Target, the N-terminal domain of a PilT protein from Hyphomicrobiales: MTLYLLDENVLRELKHGGHKNVHQWIATVDDTDLRLSVATLFEKRRGAEALMKREPERAQRILDGIEMLEKSFSDRIIPIDGPVVAEWTRLLGSKNKDRWDVALAATARVHRLVVVTRNVSDFTGRGVRILNPFKSPPEVLDI

Starting design, a 64-residue minibinder: MSEEEKVKKEEEEFKEEFEEVKERFGEEEAEKLKEDLKEAEVYSKGLLRLYIAYSVISEEEEEE

Predicted complex (target, then binder):
Amino acid sequence: MTLYLLDENVLRELKHGGHKNVHQWIATVDDTDLRLSVATLFEKRRGAEALMKREPERAQRILDGIEMLEKSFSDRIIPIDGPVVAEWTRLLGSKNKDRWDVALAATARVHRLVVVTRNVSDFTGRGVRILNPFKSPPEVLDI
Amino acid sequence: MSEEEKVKKEEEEFKEEFEEVKERFGEEEAEKLKEDLKEAEVYSKGLLRLYIAYSVISEEEEEE
Repeated sequence: MTLYLLDENVLRELKHGGHKNVHQWIATVDDTDLRLSVATLFEKRRGAEALMKREPERAQRILDGIEMLEKSFSDRIIPIDGPVVAEWTRLLGSKNKDRWDVALAATARVHRLVVVTRNVSDFTGRGVRILNPFKSPPEVLDI
Repeated sequence: MSEEEKVKKEEEEFKEEFEEVKERFGEEEAEKLKEDLKEAEVYSKGLLRLYIAYSVISEEEEEE
């Protein structure tokens, strides 16, 4: 059984007119094998809150979408907890910059997930399996 | 089962999801979802809900 951690650039294609190869790939996957990072929800909530004063109706529709996601996937949204933080700091090494791709890699290592992303180069050399669903057939890389 | 019968069965199977989209996000969004499903194989209910959530989030984040 393979479990998949979806990067934001894959999730953004889940819309009308999104990338055809991404739609084809995700249709082959059981949704119970999908995982999301809580960091993705944080960024979406942050965007909606920043919009709330200027365009409250749009901001509320985004928050309603986030609520639907949380209800549907509550058991498949992976937190950034102590084990993930420890691995995240280890992978950062001597770099002084926080990066979401490093946090995703840490999550995938702790939970033994395949990272699903368009940006393969952000994850190579970090000890994770990678799948790029923008390719047909999907590109699968080990390491 | 004919292709027509398969499509009709899927629409009935996901009727609750379509009605939720219509109620929360409007009839236009529900019709977009129906069009997208015509081109895809059968989605699970969970995958459909992921799709709906992210479709709404992504569409509203774009500025016109």

The site is mostly helical, with a nonpolar patch formed by target L11, L14, M68, L69 and F73. Around it lie basic residues, including R12, K15, K44, R58 and R61, and acidic ones, including D31, D64 and E67. The binder lays helix 4 across the patch, with further contacts from helices 2 and 3 and a loop. All structures and outcomes here are computed from modelled interfaces, not measured.

Problem: In binder helix 4, L47 rests on target I26 and V56 grazes target R61. Are L47A and V56A predicted to disrupt association with the target?

Solution: Yes, predicted association is disrupted, and the starting design stays. The candidate has no reliable pose, so its contacts are unknown. Trimming both side chains may remove useful nonpolar surface.

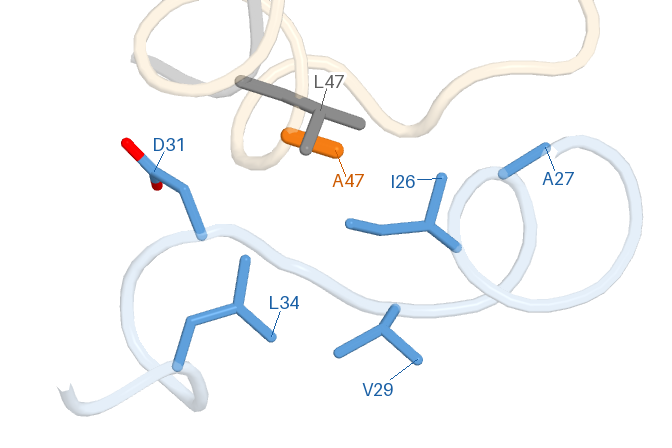
Binder L47A near target I26, A27 and L34, with the old side chain gray, the new one orange and target residues blue. Throughout, dashed lines are the polar contacts of just the one model drawn; the description keeps to bonds found in a majority of the models.

Problem: Binder loop residue A40 has no stable target contact, and E63, in the tail, brushes target R58. True or false: with A40M and E63K, the binder is predicted to bind less well than the starting design.

Solution: False; it is predicted to bind better, and both replacements are kept. K63 lies against target R58, M40 finds no steady partner, and binder E61 loses its salt bridge to target R12. These contacts do not readily explain the gain.

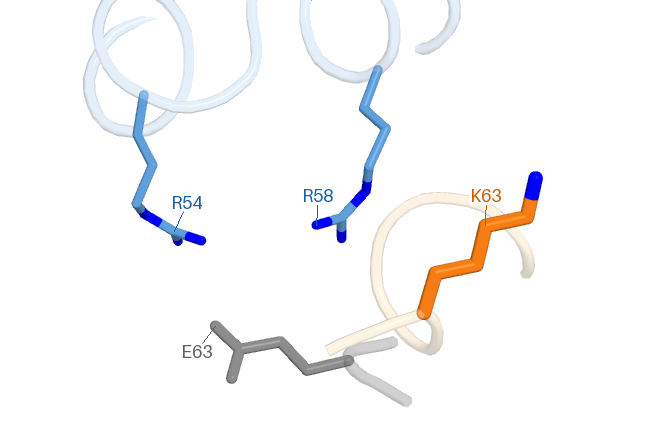
Binder E63K with target R54 and R58.

Problem: Binder F25, in helix 2, touches target R61, D64 and M68, while I57, in helix 4, nestles among target K44, I62, G65 and I66. Statement: F25I with I57L would impair recognition. True?

Solution: True, predicted recognition is impaired, and the pair is dropped. I25 has no stable target contact, and L57 misses target I66. The aromatic ring's reach or isoleucine's branching may matter.

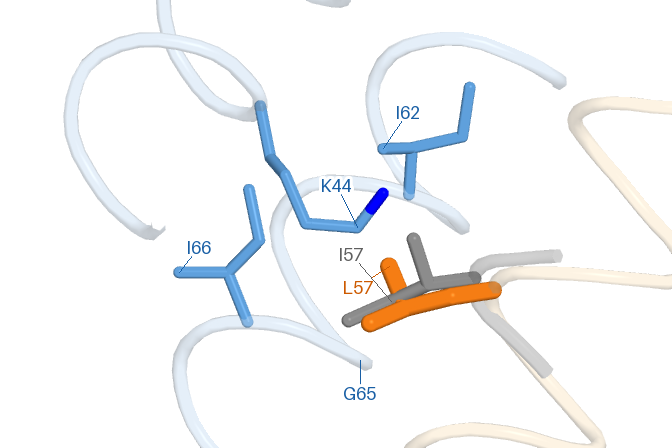
Binder I57L among target K44, I62, G65 and I66.

Problem: Binder E20, in helix 2, leans on target M68, and G46, in helix 4, skims target D31 and F73. Is the candidate with E20F and G46H predicted to be the better binder?

Solution: No, predicted worse, so neither stays. F20 still meets target M68, and H46 adds hydrogen bonds to target S72 and R76. However, binder R24 loses its salt bridge to target E67, and other contacts slip, suggesting that the added bulk shifts the binder.

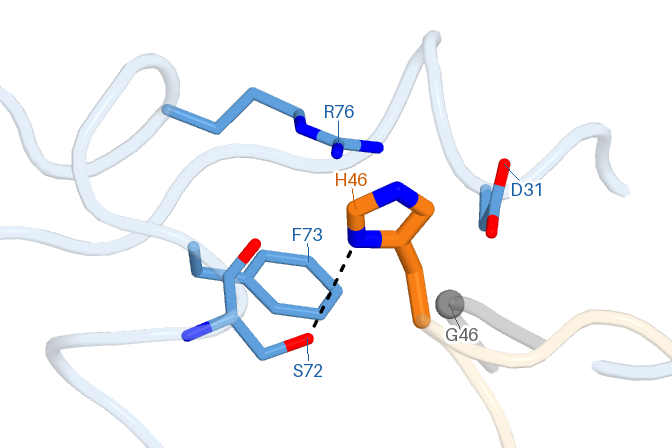
Binder G46H with target D31, S72, F73 and R76.

Problem: In binder helix 4, Y54 hydrogen-bonds to target E8 and touches target L11 and L69, while V56 grazes target R61. Characterise the binding outcome of Y54M with V56I.

Solution: Predicted binding is about unchanged, and the best design so far stands. M54 retains only target L11, and I56 makes glancing contacts. New packing by binder S58 on target K15 and binder E60 on target R58 may offset the losses.

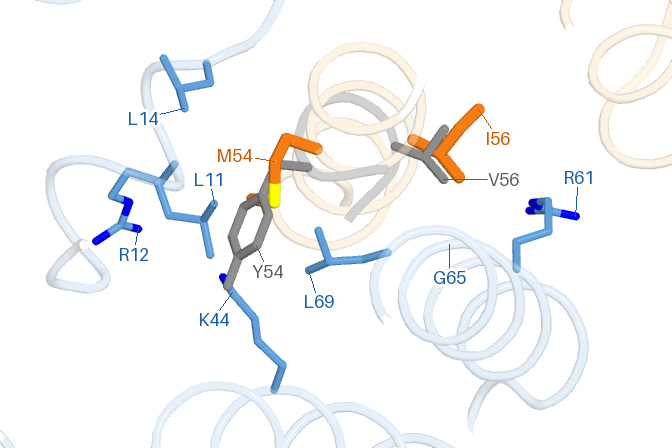
Binder Y54M and V56I with target L11, R61, G65 and L69.

Problem: Binder D36, in helix 3, hydrogen-bonds to target H16, and binder L47 rests on target I26. What is the expected affinity change for D36M with L47F?

Solution: A predicted decrease, so both are discarded. M36 gives up the hydrogen bond and lies against target K15, while F47 touches target I26 and D31. The lost bond, or a ring pressed against a carboxylate, may be the cost.

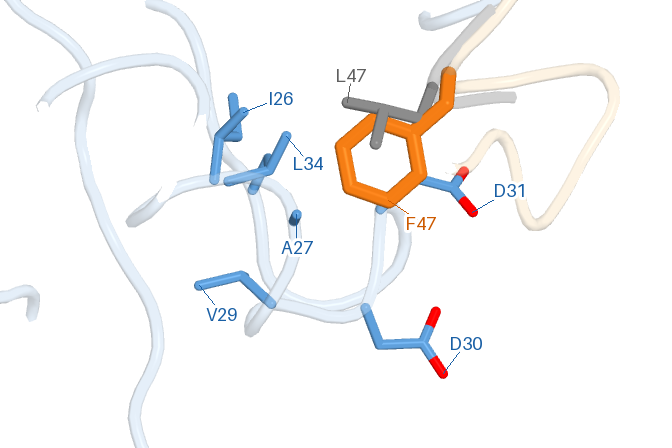
Binder L47F near target I26 and D31.

Problem: Binder K32, in helix 3, touches target H16, and S58, in helix 4, only just reaches target R12 and K15. Are K32R and S58N predicted to disrupt association?

Solution: No, predicted association is promoted, and both are carried forward. R32 stays against target H16, and N58 hydrogen-bonds to the backbone of target L11, R12 and L14, although binder Y54 loses its bond to target E8. The longer amide probably reaches backbone groups that serine cannot, but R32 may contribute too.

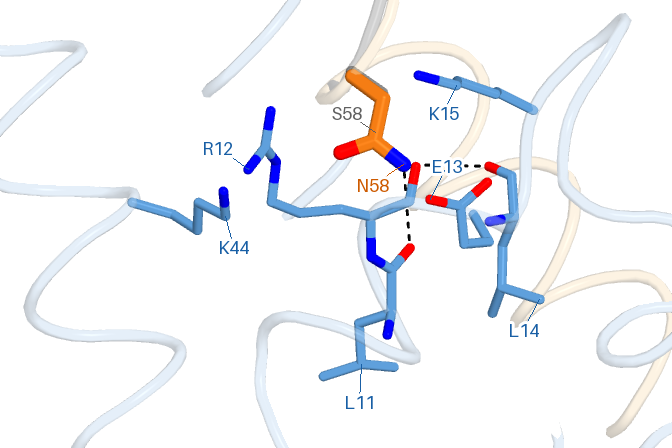
Binder S58N beside target L11, R12, L14 and K15.

Problem: Binder loop residue Y43 now skims target A27, and binder V56 sits against target R61. True or false: with Y43Q and V56T, predicted binding falls below that of the best design so far.

Solution: True, it is predicted to bind less well, and neither is kept. Q43 has no steady partner, T56 makes only light contact, and binder E60 loses its salt bridge to target R58. The more polar side chains may pack less well.

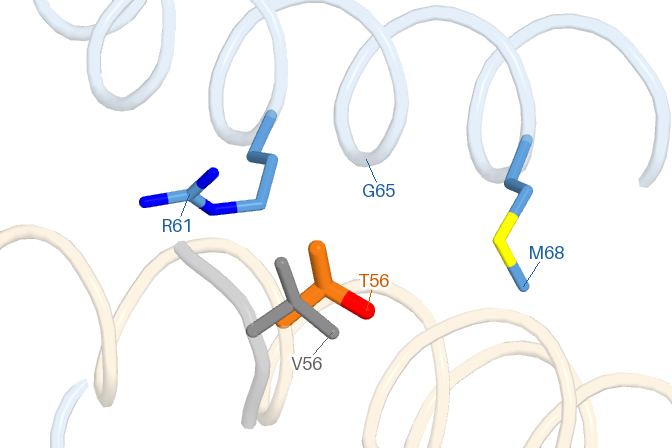
Binder V56T with target R61, G65 and M68.

Problem: Binder E35, in helix 3, brushes target H16, and binder K63 lies against target R58. Statement: E35D with K63Y would impair recognition. True?

Solution: True, predicted recognition is greatly impaired, and both are dropped. Neither new residue holds a target contact, and binder V56 comes away from target R61. These modest losses do not fully explain so large a drop.

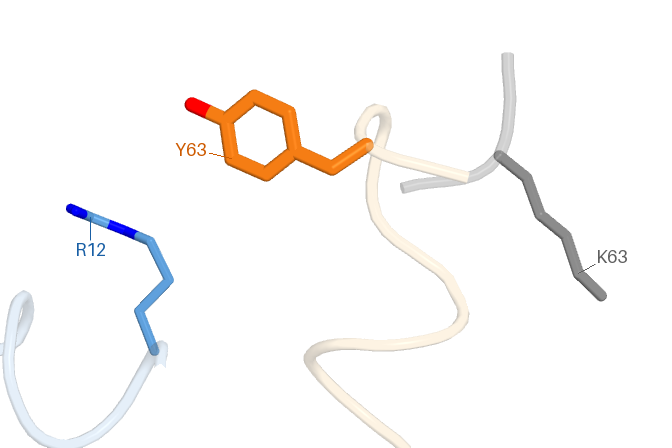
Binder K63Y with target R12, the old binder laid onto the new pose.

Problem: In binder helix 4, I57 sits among target K44, I62, G65 and I66, while E61 forms a salt bridge with target K44 near the like-charged target E8. Is the candidate with I57Y and E61F predicted to be the better binder?

Solution: No, predicted far worse, and it is set aside. Y57 loses target G65 and I66, and F61 trades the salt bridge for contact with target G47 and I62. Tyrosine may be too bulky for this recess, and phenylalanine offers lysine no countercharge.

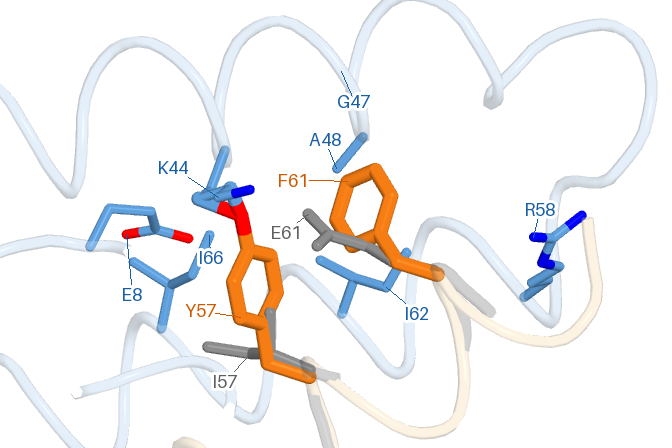
Binder I57Y and E61F with target E8, K44, G47, I62 and I66.

Problem: Binder S55, in helix 4, shares a backbone-to-backbone hydrogen bond with target L14, and binder I57 fills the recess by target I62 and I66. Characterise the binding outcome of S55I with I57L.

Solution: Predicted binding is severely impaired, and neither stays. No dependable pose emerges to show why. One possibility is that isoleucine crowds the close approach of the two backbones, though leucine may also fit poorly.

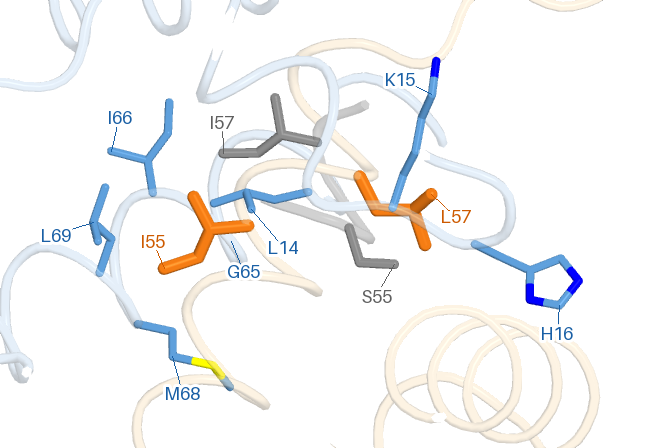
Binder S55I and I57L laid onto the earlier design's pose, with target L14, K15, G65 and I66.

Problem: Binder Y43 skims target A27, and L50, in helix 4, presses against target L14 and F73. What is the expected affinity change for Y43S with L50K?

Solution: A large predicted decrease, so both are discarded. The binder cannot be placed with confidence. Burying a charged lysine in the nonpolar patch is a likely penalty, although its effect is not separated from that of Y43S.

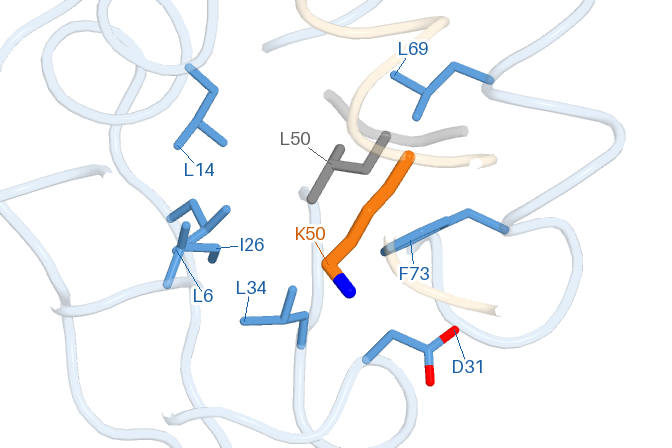
Binder L50K with target L14, L34, L69 and F73.

Problem: Binder E61 pairs with target K44, and binder K63 touches target R58. Are E61V and K63R predicted to disrupt association?

Solution: Yes, predicted association is strongly disrupted, and the pair is dropped. V61 makes a backbone hydrogen bond to target R58 but no salt bridge, R63 only grazes that arginine, and binder I57 loses target I62. As with E61F, removing the charge opposite target K44 is a plausible cause.

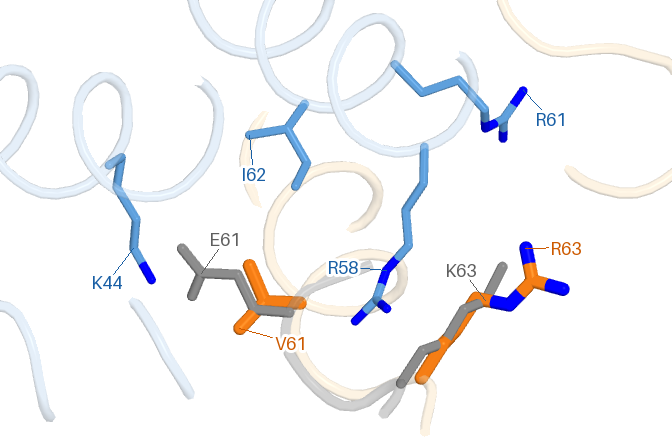
Binder E61V and K63R with target K44, R58 and I62.

Problem: Binder R32 leans on target H16, and binder G46 lightly touches target D31 and F73. True or false: with R32Q and G46L, the binder is no longer expected to match the best design so far.

Solution: True, it is predicted to bind far less well, and neither is kept. Q32 hydrogen-bonds to target H16 and L46 meets target D31, S72 and F73, but binder Y51 loses its bond to the target K15 backbone and binder Y54 leaves target L14. As with histidine, bulk at position 46 may unseat contacts elsewhere.

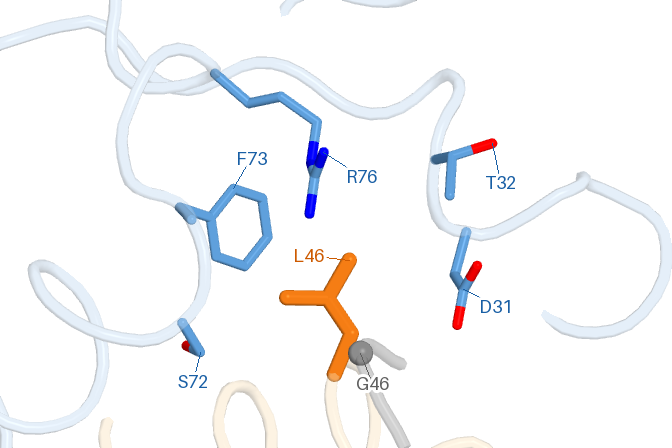
Binder G46L with target D31, S72 and F73.

Problem: Binder R24, in helix 2, forms salt bridges with target D64 and E67, while E39, in helix 3, has no stable target contact. Statement: R24G with E39R would impair recognition. True?

Solution: True, predicted recognition suffers greatly, and both are dropped. G24 loses the bridges, and R39 merely brushes target H23. The missing charge pairs probably matter, and glycine may also loosen the helix.

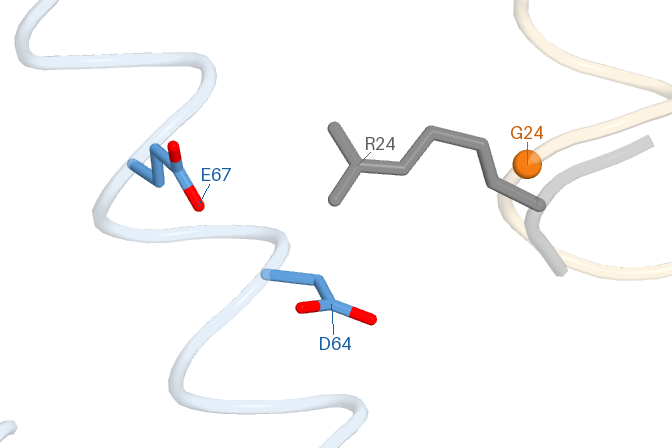
Binder R24G opposite target D64 and E67.

Problem: In binder helix 4, A53 tucks against target G65 and L69, and V56 against target R61. Is the candidate with A53E and V56S predicted to be the better binder?

Solution: No, predicted far worse, so neither stays. E53 lies against target M68 and L69, S56 has no steady partner, and binder helix 2 sheds contacts. A larger, charged residue probably suits this tight, nonpolar spot poorly, and losing valine may add to the cost.

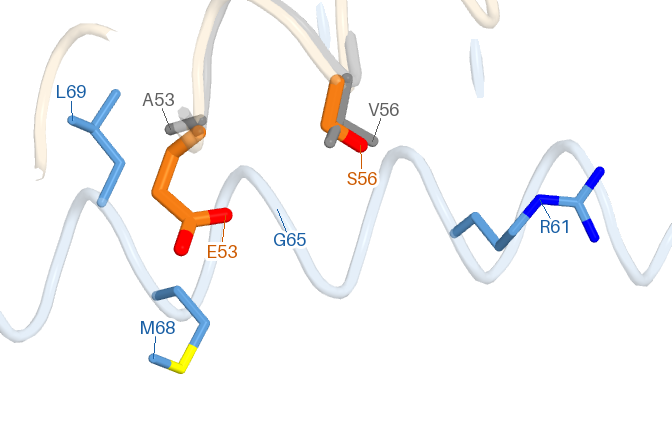
Binder A53E and V56S with target R61, G65, M68 and L69.

Problem: In binder helix 4, N58 bonds to the backbone of target L11, R12 and L14, and E60 forms salt bridges with target R58 and R61. Characterise the binding outcome of N58H with E60Y.

Solution: Predicted binding is greatly impaired, and the candidate is set aside. Of those backbone bonds, H58 keeps only the one to target L11. Y60 still touches both arginines but offers no negative charge. Either loss could account for the result.

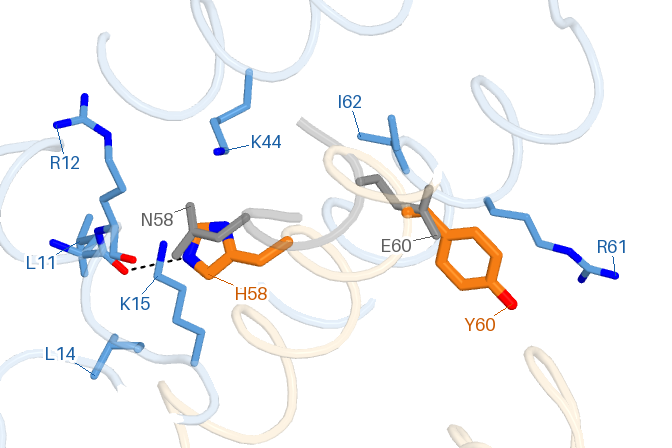
Binder N58H and E60Y with target L11, R12, L14 and R61.

Problem: Binder E29, in helix 3, has no stable target contact, and binder Y54 rests on target L11, L14 and L69. What is the expected affinity change for E29V with Y54M?

Solution: A predicted increase, and both are carried forward. M54 touches target L11 and L14, binder A53 gains target M68, and V29 has no steady partner. Flexible methionine may suit the leucines, but Y54M brings no gain in its earlier pairing with V56I, so V29 or the changed surroundings may matter.

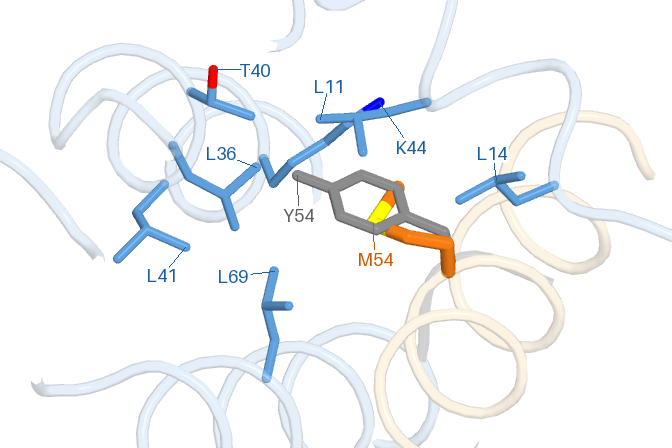
Binder Y54M with target L11, L14 and L69.

Problem: In binder helix 4, I57 contacts target K44, I62, G65 and I66, and E62 forms a salt bridge with target K15. Are I57L and E62A predicted to disrupt association?

Solution: Yes, predicted association is strongly disrupted, and neither is kept. L57 holds the same partners and adds target L69, while A62 loses the bridge and only skims target R58. The lost charge pair is a likely cause, though every candidate containing I57L fares worse.

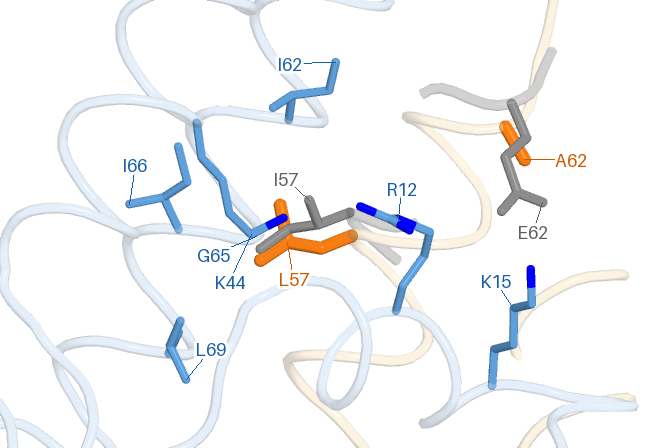
Binder I57L and E62A with target K15, K44, I62, I66 and L69.

The best design overall carries E29V, K32R, A40M, Y54M, S58N and E63K: MSEEEKVKKEEEEFKEEFEEVKERFGEEVAERLKEDLKEMEVYSKGLLRLYIAMSVINEEEEKE

It is predicted to bind far better than the starting design, and its interface is modelled with confidence.

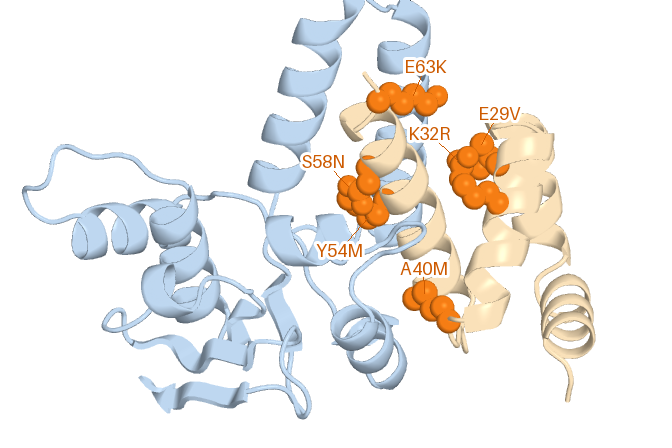
The final complex, with the target pale blue, the binder pale orange and the side chains that differ from the start as orange spheres.

Because the replacements come in pairs, the preferences at single positions are inferences. The predictions favor a binder whose helix 4 turns a closely fitted nonpolar face to the target: L47 on target I26, L50 on target L14 and F73, small A53 against target M68 and L69, and I57 beside target I62, G65 and I66. Binder position 54 accepts methionine or tyrosine, and position 56 valine or isoleucine.

Around that face, they favor matched polar groups. Binder N58 supplies an amide for the target backbone at L11, R12 and L14, and binder D36 hydrogen-bonds to target H16. Acidic binder E60, E61 and E62 pair with target R61, K44 and K15 respectively, binder R24 faces acidic target D64 and E67, and binder K63 lies against target R58.

The predictions disfavor bulk at binder positions 46 and 55, charge at 50 and 53, leucine or tyrosine at 57, small polar residues at 56, and removal of the charges at 24 and 60 to 62. They tend to favor added contacts only when the existing fit is largely preserved.